# Mutating a nanobody against UPF0102 protein AVO35_11590

Target, UPF0102 protein AVO35_11590 from the FCB group: MSDLSAEAESFVCGWLEERGWSVLCRNFRTRRAEIDLIAAREDITAFVEVKFAGDGSRTIALEKIDSVKQSRIVRGALAYLSANPASGQVRFDVAVVRGSSGDMRMGEYIEDAFRPGID

Starting nanobody, numbered sequentially along the chain: EVKLVESGGGLVQPGGSLRLSCAASGSIFSFPIMGWYRQTPGKQRDLVADIFSDGDIEYGDSVKGRFTISRDNTKNTVYLQMNSLKPEDTAVYYCYGLISRQFLYWGQGTQVTVSS

In silico complex, binder last:
């Protein structure tokens, strides 16, 4: 993990905590997936992908998570939940962090960035 | 209300076979992924196998080549064919499913015991 990536994750942790979330885990790893942040609020468990986009105009903050990565994130979430049971909603979010080292801000927080198998 | 009900567990000798079934009841939702985890006493649950509605399958390393997962999307049912069973496969097998509204459901578990 780069220094900017770690700083962006820390920024997102604080941003979520200010909004009533409890950050349960950072950098949860399996053989097949890595989940950047896992947070809970009420009956929702959110699996958050953190992207550091800086302030570049061409930064692809809206780049969709492809189907292969979605499947890996879903399986990583299930691995976490198998060891840490929760019966509430499971949600997959994206946090886009902008700015620079020491001066980061939330650019865009995308709730429900994808839903596996939605028709 | 969605419920997952496992069946097919039991006692079997080493080298034997069992077929587990898990059916969703009281649901009209699709399940993007269904699968099986297992748990031995004092340990965390381990992946056995899962299957996406499009047929993408993953197996746990210890069961690959011996177990086969399949599903019937019209019945919201997942199956686990377990062949060449070993004493190490002794566990409670839990069915799970994630529905399209992003709720995760777990079954009550079914005991599989492999012993002489």
């Amino acid at each position: 993990m780069s220094d900017l990536s770690a700083e962006a994750e820390s920024f997102v942790c604080g941003w979520l905590e200010e909004r009533g979330w409890s950050v349960l885990c950072r950098n949860f790893r399996t053989r097949r997936a890595e989940i950047d942040l896992i947070a809970a609020r009420e009956d929702i468990t959110a699996f958050v992908e953190v992207k550091f986009a800086g302030d570049g105009s061409r930064t692809i903050a809206l780049e969709k998570i492809d189907s292969v990565k979605q499947s890996r994130i879903v399986r990583g979430a299930l691995a976490y939940l198998s060891a840490n049971p929760a019966s509430g909603q499971v949600r997959f979010d994206v946090a886009v962090v902008r700015g620079s080292s020491g001066d980061m801000r939330m650019g865009e927080y995308i709730e429900d960035a994808f839903r596996p198998g939605i028709d | 209300e969605v419920k997952l009900v496992e069946s097919g567990g039991g006692l079997v000798q080493p080298g034997g076979s069992l077929r587990l079934s898990c059916a969703a009841s009281g649901s009209i939702f699709s399940f993007p992924i269904m699968g099986w985890y297992r748990q031995t006493p004092g340990k965390q649950r381990d992946l056995v196998a899962d299957i996406f509605s499009d047929g993408d399958i993953e197996y746990g390393d210890s069961v690959k080549g011996r177990f086969t997962i399949s599903r019937d999307n019209t019945k919201n049912t997942v199956y686990l064919q377990m062949n060449s069973l070993k004493p190490e496969d002794t566990a409670v097998y839990y069915c799970y499913g994630l529905i399209s509204r992003q709720f995760l459901y777990w079954g009550q578990g079914t005991q599989v015991t492999v012993s002489s």

All structures and binding effects were predicted by computer, not measured.

## p.Ser30Ala, p.Asp50Phe and p.Leu104Ile

This mutant was predicted to be far less able to bind than the starting design, which remained the running best. Ser30 in CDR1 had no steady contact, Asp50 in CDR2 had formed a salt bridge with target Arg75, and Leu104 in CDR3 had touched target Leu78 and Leu81. The mutant could not be placed reliably on the target, perhaps because phenylalanine cannot supply that bridge.

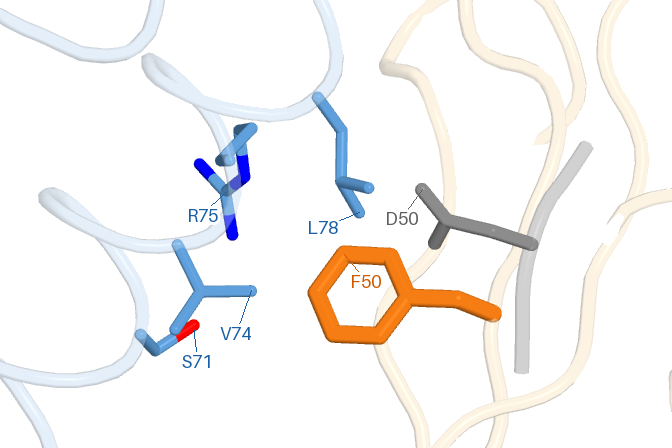
The p.Asp50Phe site near target Val74, Arg75 and Leu78, with the old side chain gray, the new one orange and target residues blue. In every panel, a dashed line is a polar contact in that particular model; the text follows the consensus of the predictions, so the two can differ.

## p.Ile57Arg, p.Glu58Gly and p.Gln102Arg

With these mutations in place, predicted binding was much weaker than for the running best. In CDR2, Ile57 had grazed target Arg75, and Glu58 had bridged target Arg32 and Arg75. Gln102 in CDR3 had paired backbones with target Val90 and touched target Arg115. Removing an acid and adding two arginines near these positive charges may explain why no dependable complex emerged.

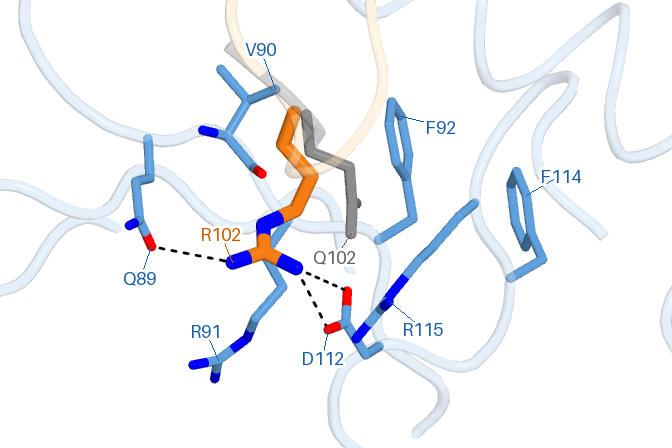
The p.Gln102Arg site with target Val90, Asp112 and Arg115.

## p.Asp56Trp and p.Ile57Met

This mutant was predicted to perform far worse than the running best. Asp56 in CDR2 had held target Arg75 through a salt bridge and a backbone hydrogen bond. Its position now became uncertain along with the whole binder, and the lost charge seemed a likelier cause than replacing the peripheral Ile57.

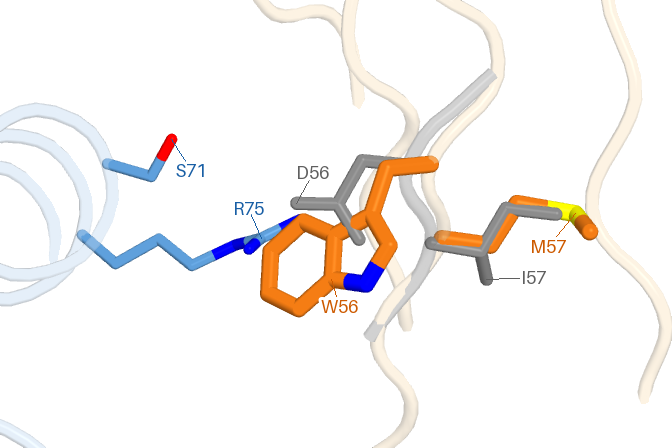
The p.Asp56Trp and p.Ile57Met mutant laid onto the earlier design's pose, beside target Ser71 and Arg75.

## p.Phe52Asp, p.Tyr96Leu and p.Ser100Leu

Judged against the running best, these mutations conferred greatly diminished predicted binding. Phe52 in CDR2 had lain against target Ser71, Val74 and Arg75. In CDR3, Tyr96 had touched target Leu78, while Ser100 had only brushed target Ile118. The binding mode became unclear, possibly because two aromatic contacts were removed together.

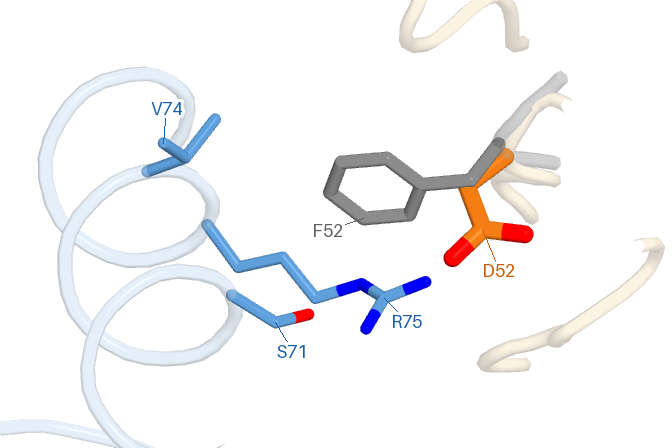
The p.Phe52Asp site with target Ser71, Val74 and Arg75.

## p.Glu58Thr

This mutation was expected to leave the binder far less able to bind. Neutral threonine could not reproduce the salt bridges from Glu58 to target Arg32 and Arg75, and no reliable arrangement remained. As a lone mutation, it suggested that position 58 needed negative charge.

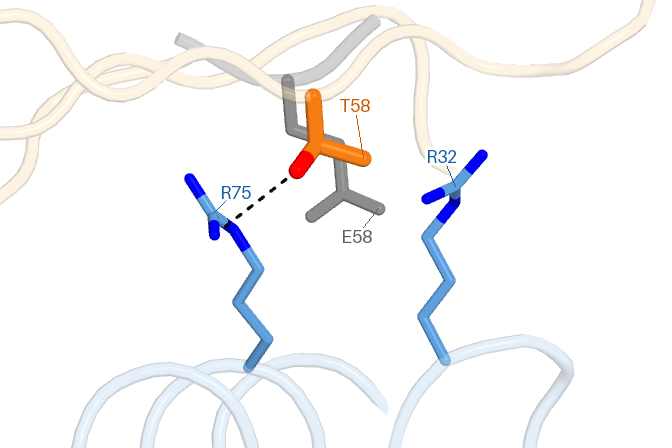
The p.Glu58Thr site with target Arg32 and Arg75.

## p.Phe52Leu and p.Ser100Gly

With this pair in place, modelled binding was much weaker than for the running best, and the geometry was uncertain. Leucine was still hydrophobic but lacked the flat ring that had covered target Val74 and Arg75. Glycine may also have loosened CDR3, so the cause stayed ambiguous.

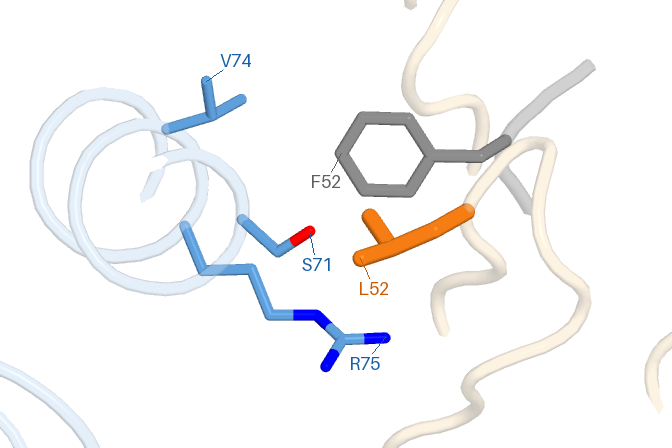
The p.Phe52Leu site with target Ser71, Val74 and Arg75.

## p.Phe52Gln and p.Gln102Trp

Against the target, this mutant was predicted to fall far below the running best. Polar glutamine replaced the ring at 52, while bulky tryptophan replaced a slender side chain beside target Val90 and Arg115. Either could have accounted for the absence of a well-defined complex.

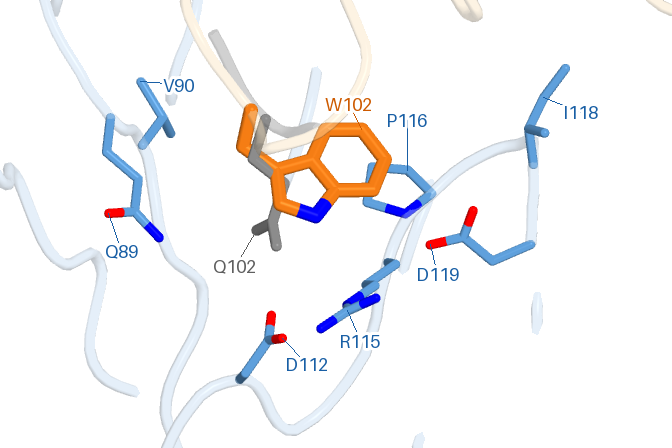
The p.Gln102Trp site with target Val90, Asp112 and Arg115.

## p.Asp56His

Relative to the running best, this mutation conferred a large loss in predicted binding. Histidine is mostly uncharged at neutral pH and probably could not replace the salt bridge from Asp56 to target Arg75. This change alone left the binder without a convincing placement.

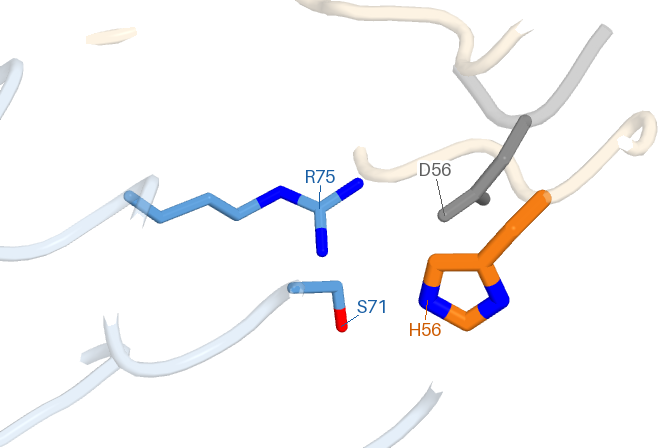
The p.Asp56His site with target Ser71 and Arg75.

## p.Glu58Val and p.Tyr96Arg

This mutant was expected to be much less able to bind, and its contacts could not be assigned. Valine removed the acid facing target Arg32 and Arg75, as threonine had. Arginine also put a charge where Tyr96 had met the nonpolar target Leu78.

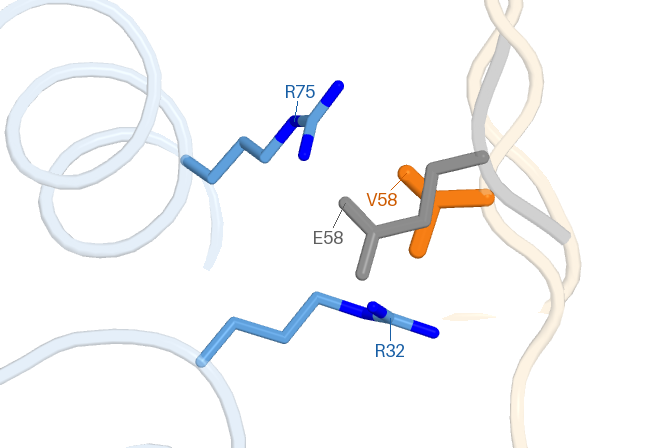
The p.Glu58Val site with target Arg32 and Arg75.

## p.Ser30Leu, p.Tyr96Met and p.Leu104Ile

With these three in place, computed binding was far weaker than for the running best. Ser30 had no steady partner, but Tyr96 and Leu104 had both rested on target Leu78. The replacements were hydrophobic, yet no trustworthy complex formed, hinting that shape mattered at this patch.

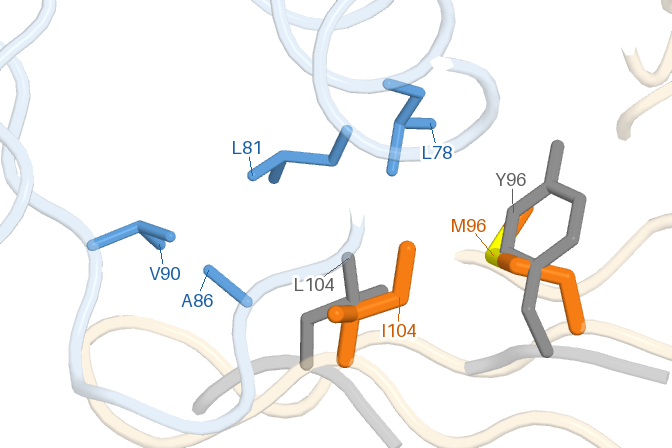
The p.Leu104Ile and p.Tyr96Met sites with target Leu78, Leu81 and Val90.

## p.Phe52Thr

This mutant was predicted to perform far worse than the running best, with no dependable docking. Small, polar threonine presumably could not span target Ser71, Val74 and Arg75 as phenylalanine had. This isolated the importance of position 52, which earlier combinations had only suggested.

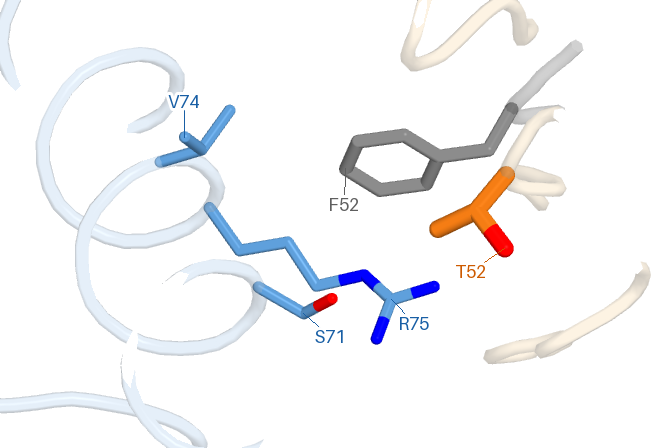
The p.Phe52Thr site with target Ser71, Val74 and Arg75.

## p.Pro32Val

Judged against the running best, this mutation conferred improved predicted binding, and it was carried forward. Valine in CDR1 touched target Pro116 and Gly117, just as proline had, so its own contacts did not explain the gain. Elsewhere, binder Gln102 acquired a hydrogen bond to the backbone of target Phe114. Releasing proline's backbone constraint may have let the loops settle differently.

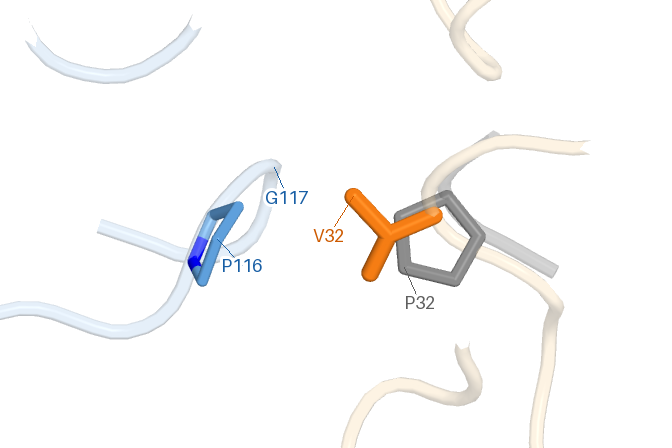
The p.Pro32Val site with target Pro116 and Gly117.

## p.Asp50Pro, p.Tyr96Asp and p.Gln102Tyr

These mutations were expected to leave the binder far less able to bind than the running best, now the Val32 design. Proline removed a salt bridge to target Arg75, aspartate put a charge beside target Leu78, and tyrosine replaced the glutamine bonded to target Phe114. Any of these could explain the unresolved binding mode.

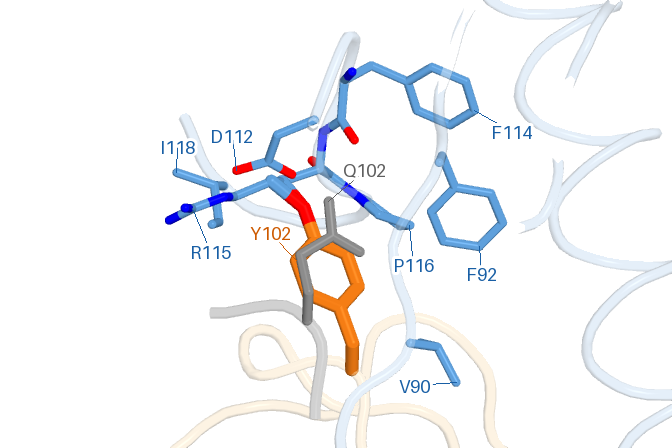
The p.Gln102Tyr site with target Val90, Phe92, Phe114 and Arg115.

## p.Ile33Tyr, p.Asp56Glu and p.Gln102Tyr

With this set in place, predicted binding was much weaker than for the running best, and the complex was poorly defined. Ile33 in CDR1 had touched target Leu78, and Gln102 had nestled against target Val90 and Phe92. Glutamate preserved the charge facing target Arg75, so its extra length or crowding by either tyrosine may have been responsible.

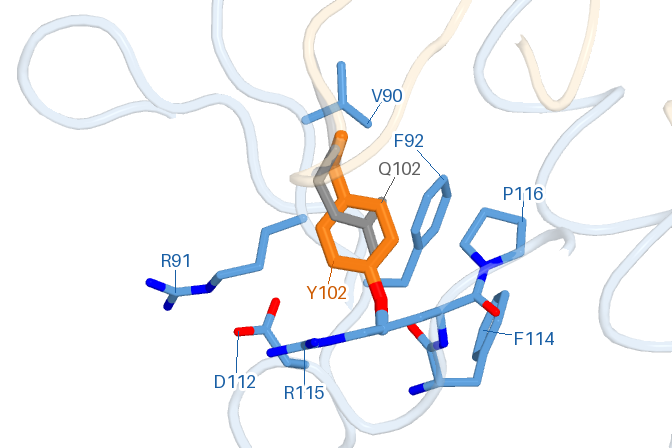
The p.Gln102Tyr site with target Val90, Phe92, Arg115 and Pro116.

## p.Phe52Trp and p.Gln102Met

This mutant was predicted to perform better than the running best, and both mutations were kept. Tryptophan retained the contacts with target Ser71, Val74 and Arg75 and also reached target Pro116. Methionine preserved the backbone pairing with target Val90 and the contacts with target Phe92, Arg115 and Pro116, but gave up the bond to target Phe114.

Binder Met102 and Arg101 gained backbone hydrogen bonds with target Gln89, while binder Asp56 lost its backbone hydrogen bond with target Arg75. A broader ring and a flexible nonpolar chain plausibly suited these surfaces, though neither was tested alone.

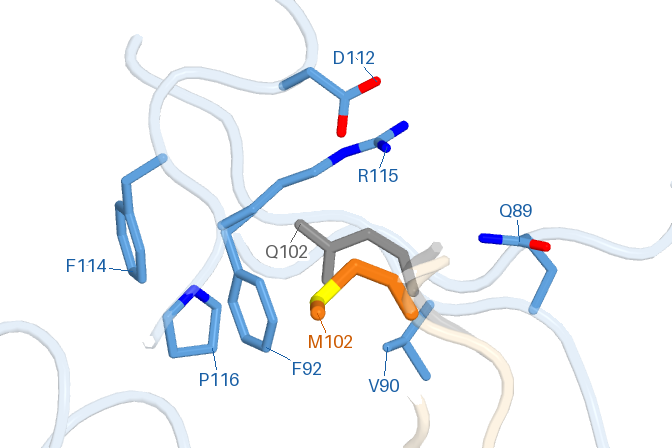
The p.Gln102Met site with target Gln89, Val90, Phe92 and Pro116.

## p.Glu58Asp, p.Ile99Asp and p.Phe103Tyr

Compared with the running best, these mutations conferred improved predicted binding and were retained. The shorter Asp58 kept both salt bridges to target Arg32 and Arg75. In CDR3, position 99 made no steady contact before or after, and Tyr103 lay along target Ser87, Gly88 and Gln89 as phenylalanine had.

Elsewhere, binder Leu98 gained contact with target Val90 and binder Ser100 a backbone hydrogen bond with target Arg115, while binder Met102 left target Phe92. CDR3 may have shifted, but no single mutation could be credited.

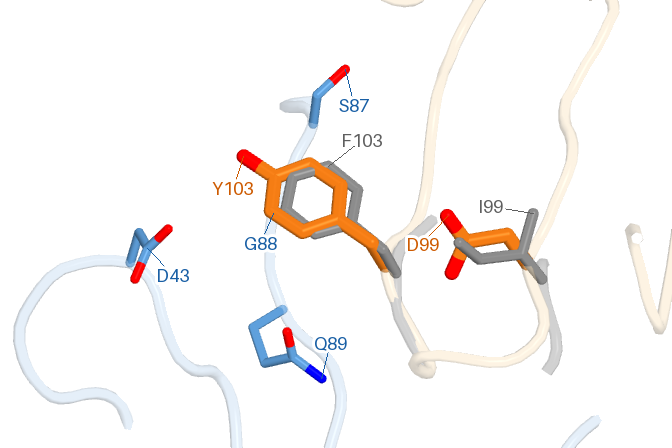
The p.Phe103Tyr and p.Ile99Asp sites with target Asp43, Ser87, Gly88 and Gln89.

## The final design

The overall best carried p.Pro32Val, p.Phe52Trp, p.Glu58Asp, p.Ile99Asp, p.Gln102Met and p.Phe103Tyr. It was predicted to bind far better than the start, with a confidently modelled interface.

Final sequence: EVKLVESGGGLVQPGGSLRLSCAASGSIFSFVIMGWYRQTPGKQRDLVADIWSDGDIDYGDSVKGRFTISRDNTKNTVYLQMNSLKPEDTAVYYCYGLDSRMYLYWGQGTQVTVSS

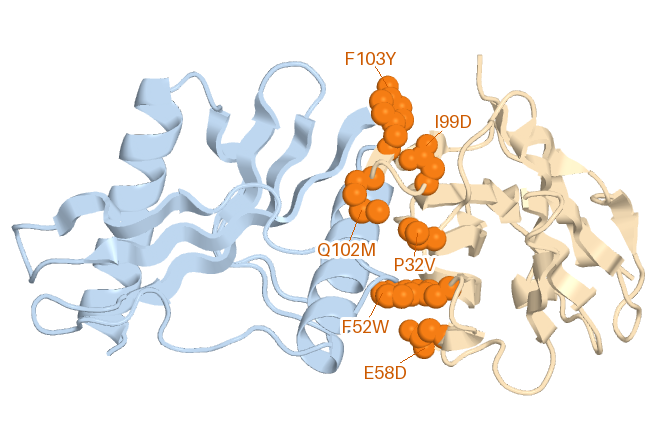
The final complex, with the target pale blue, the binder pale orange and side chains that differ from the start as orange spheres.

## What the target wants from a binder

The predictions favored acids at binder positions 50, 56 and 58 around target Arg75, with 58 also reaching target Arg32 and framework Asp61 meeting target Arg31. They favored a large aromatic at 52 over target Val74 and Arg75. Binder Ile33, Tyr96 and Leu104 covered target Leu78, and framework Tyr37, Arg45 and Trp106 surrounded target Ser82. CDR3 paired its backbone with target Gly88 and Val90, with slender glutamine or methionine at 102 and an aromatic at 103. Valine was preferred to proline at 32.

The clearest things to avoid, by these predictions, were neutralizing 56 or 58 and shrinking the ring at 52. Replacing Asp50, Tyr96 or Leu104, or putting arginine or an aromatic at 102, also accompanied large predicted losses, though only in combination with other mutations.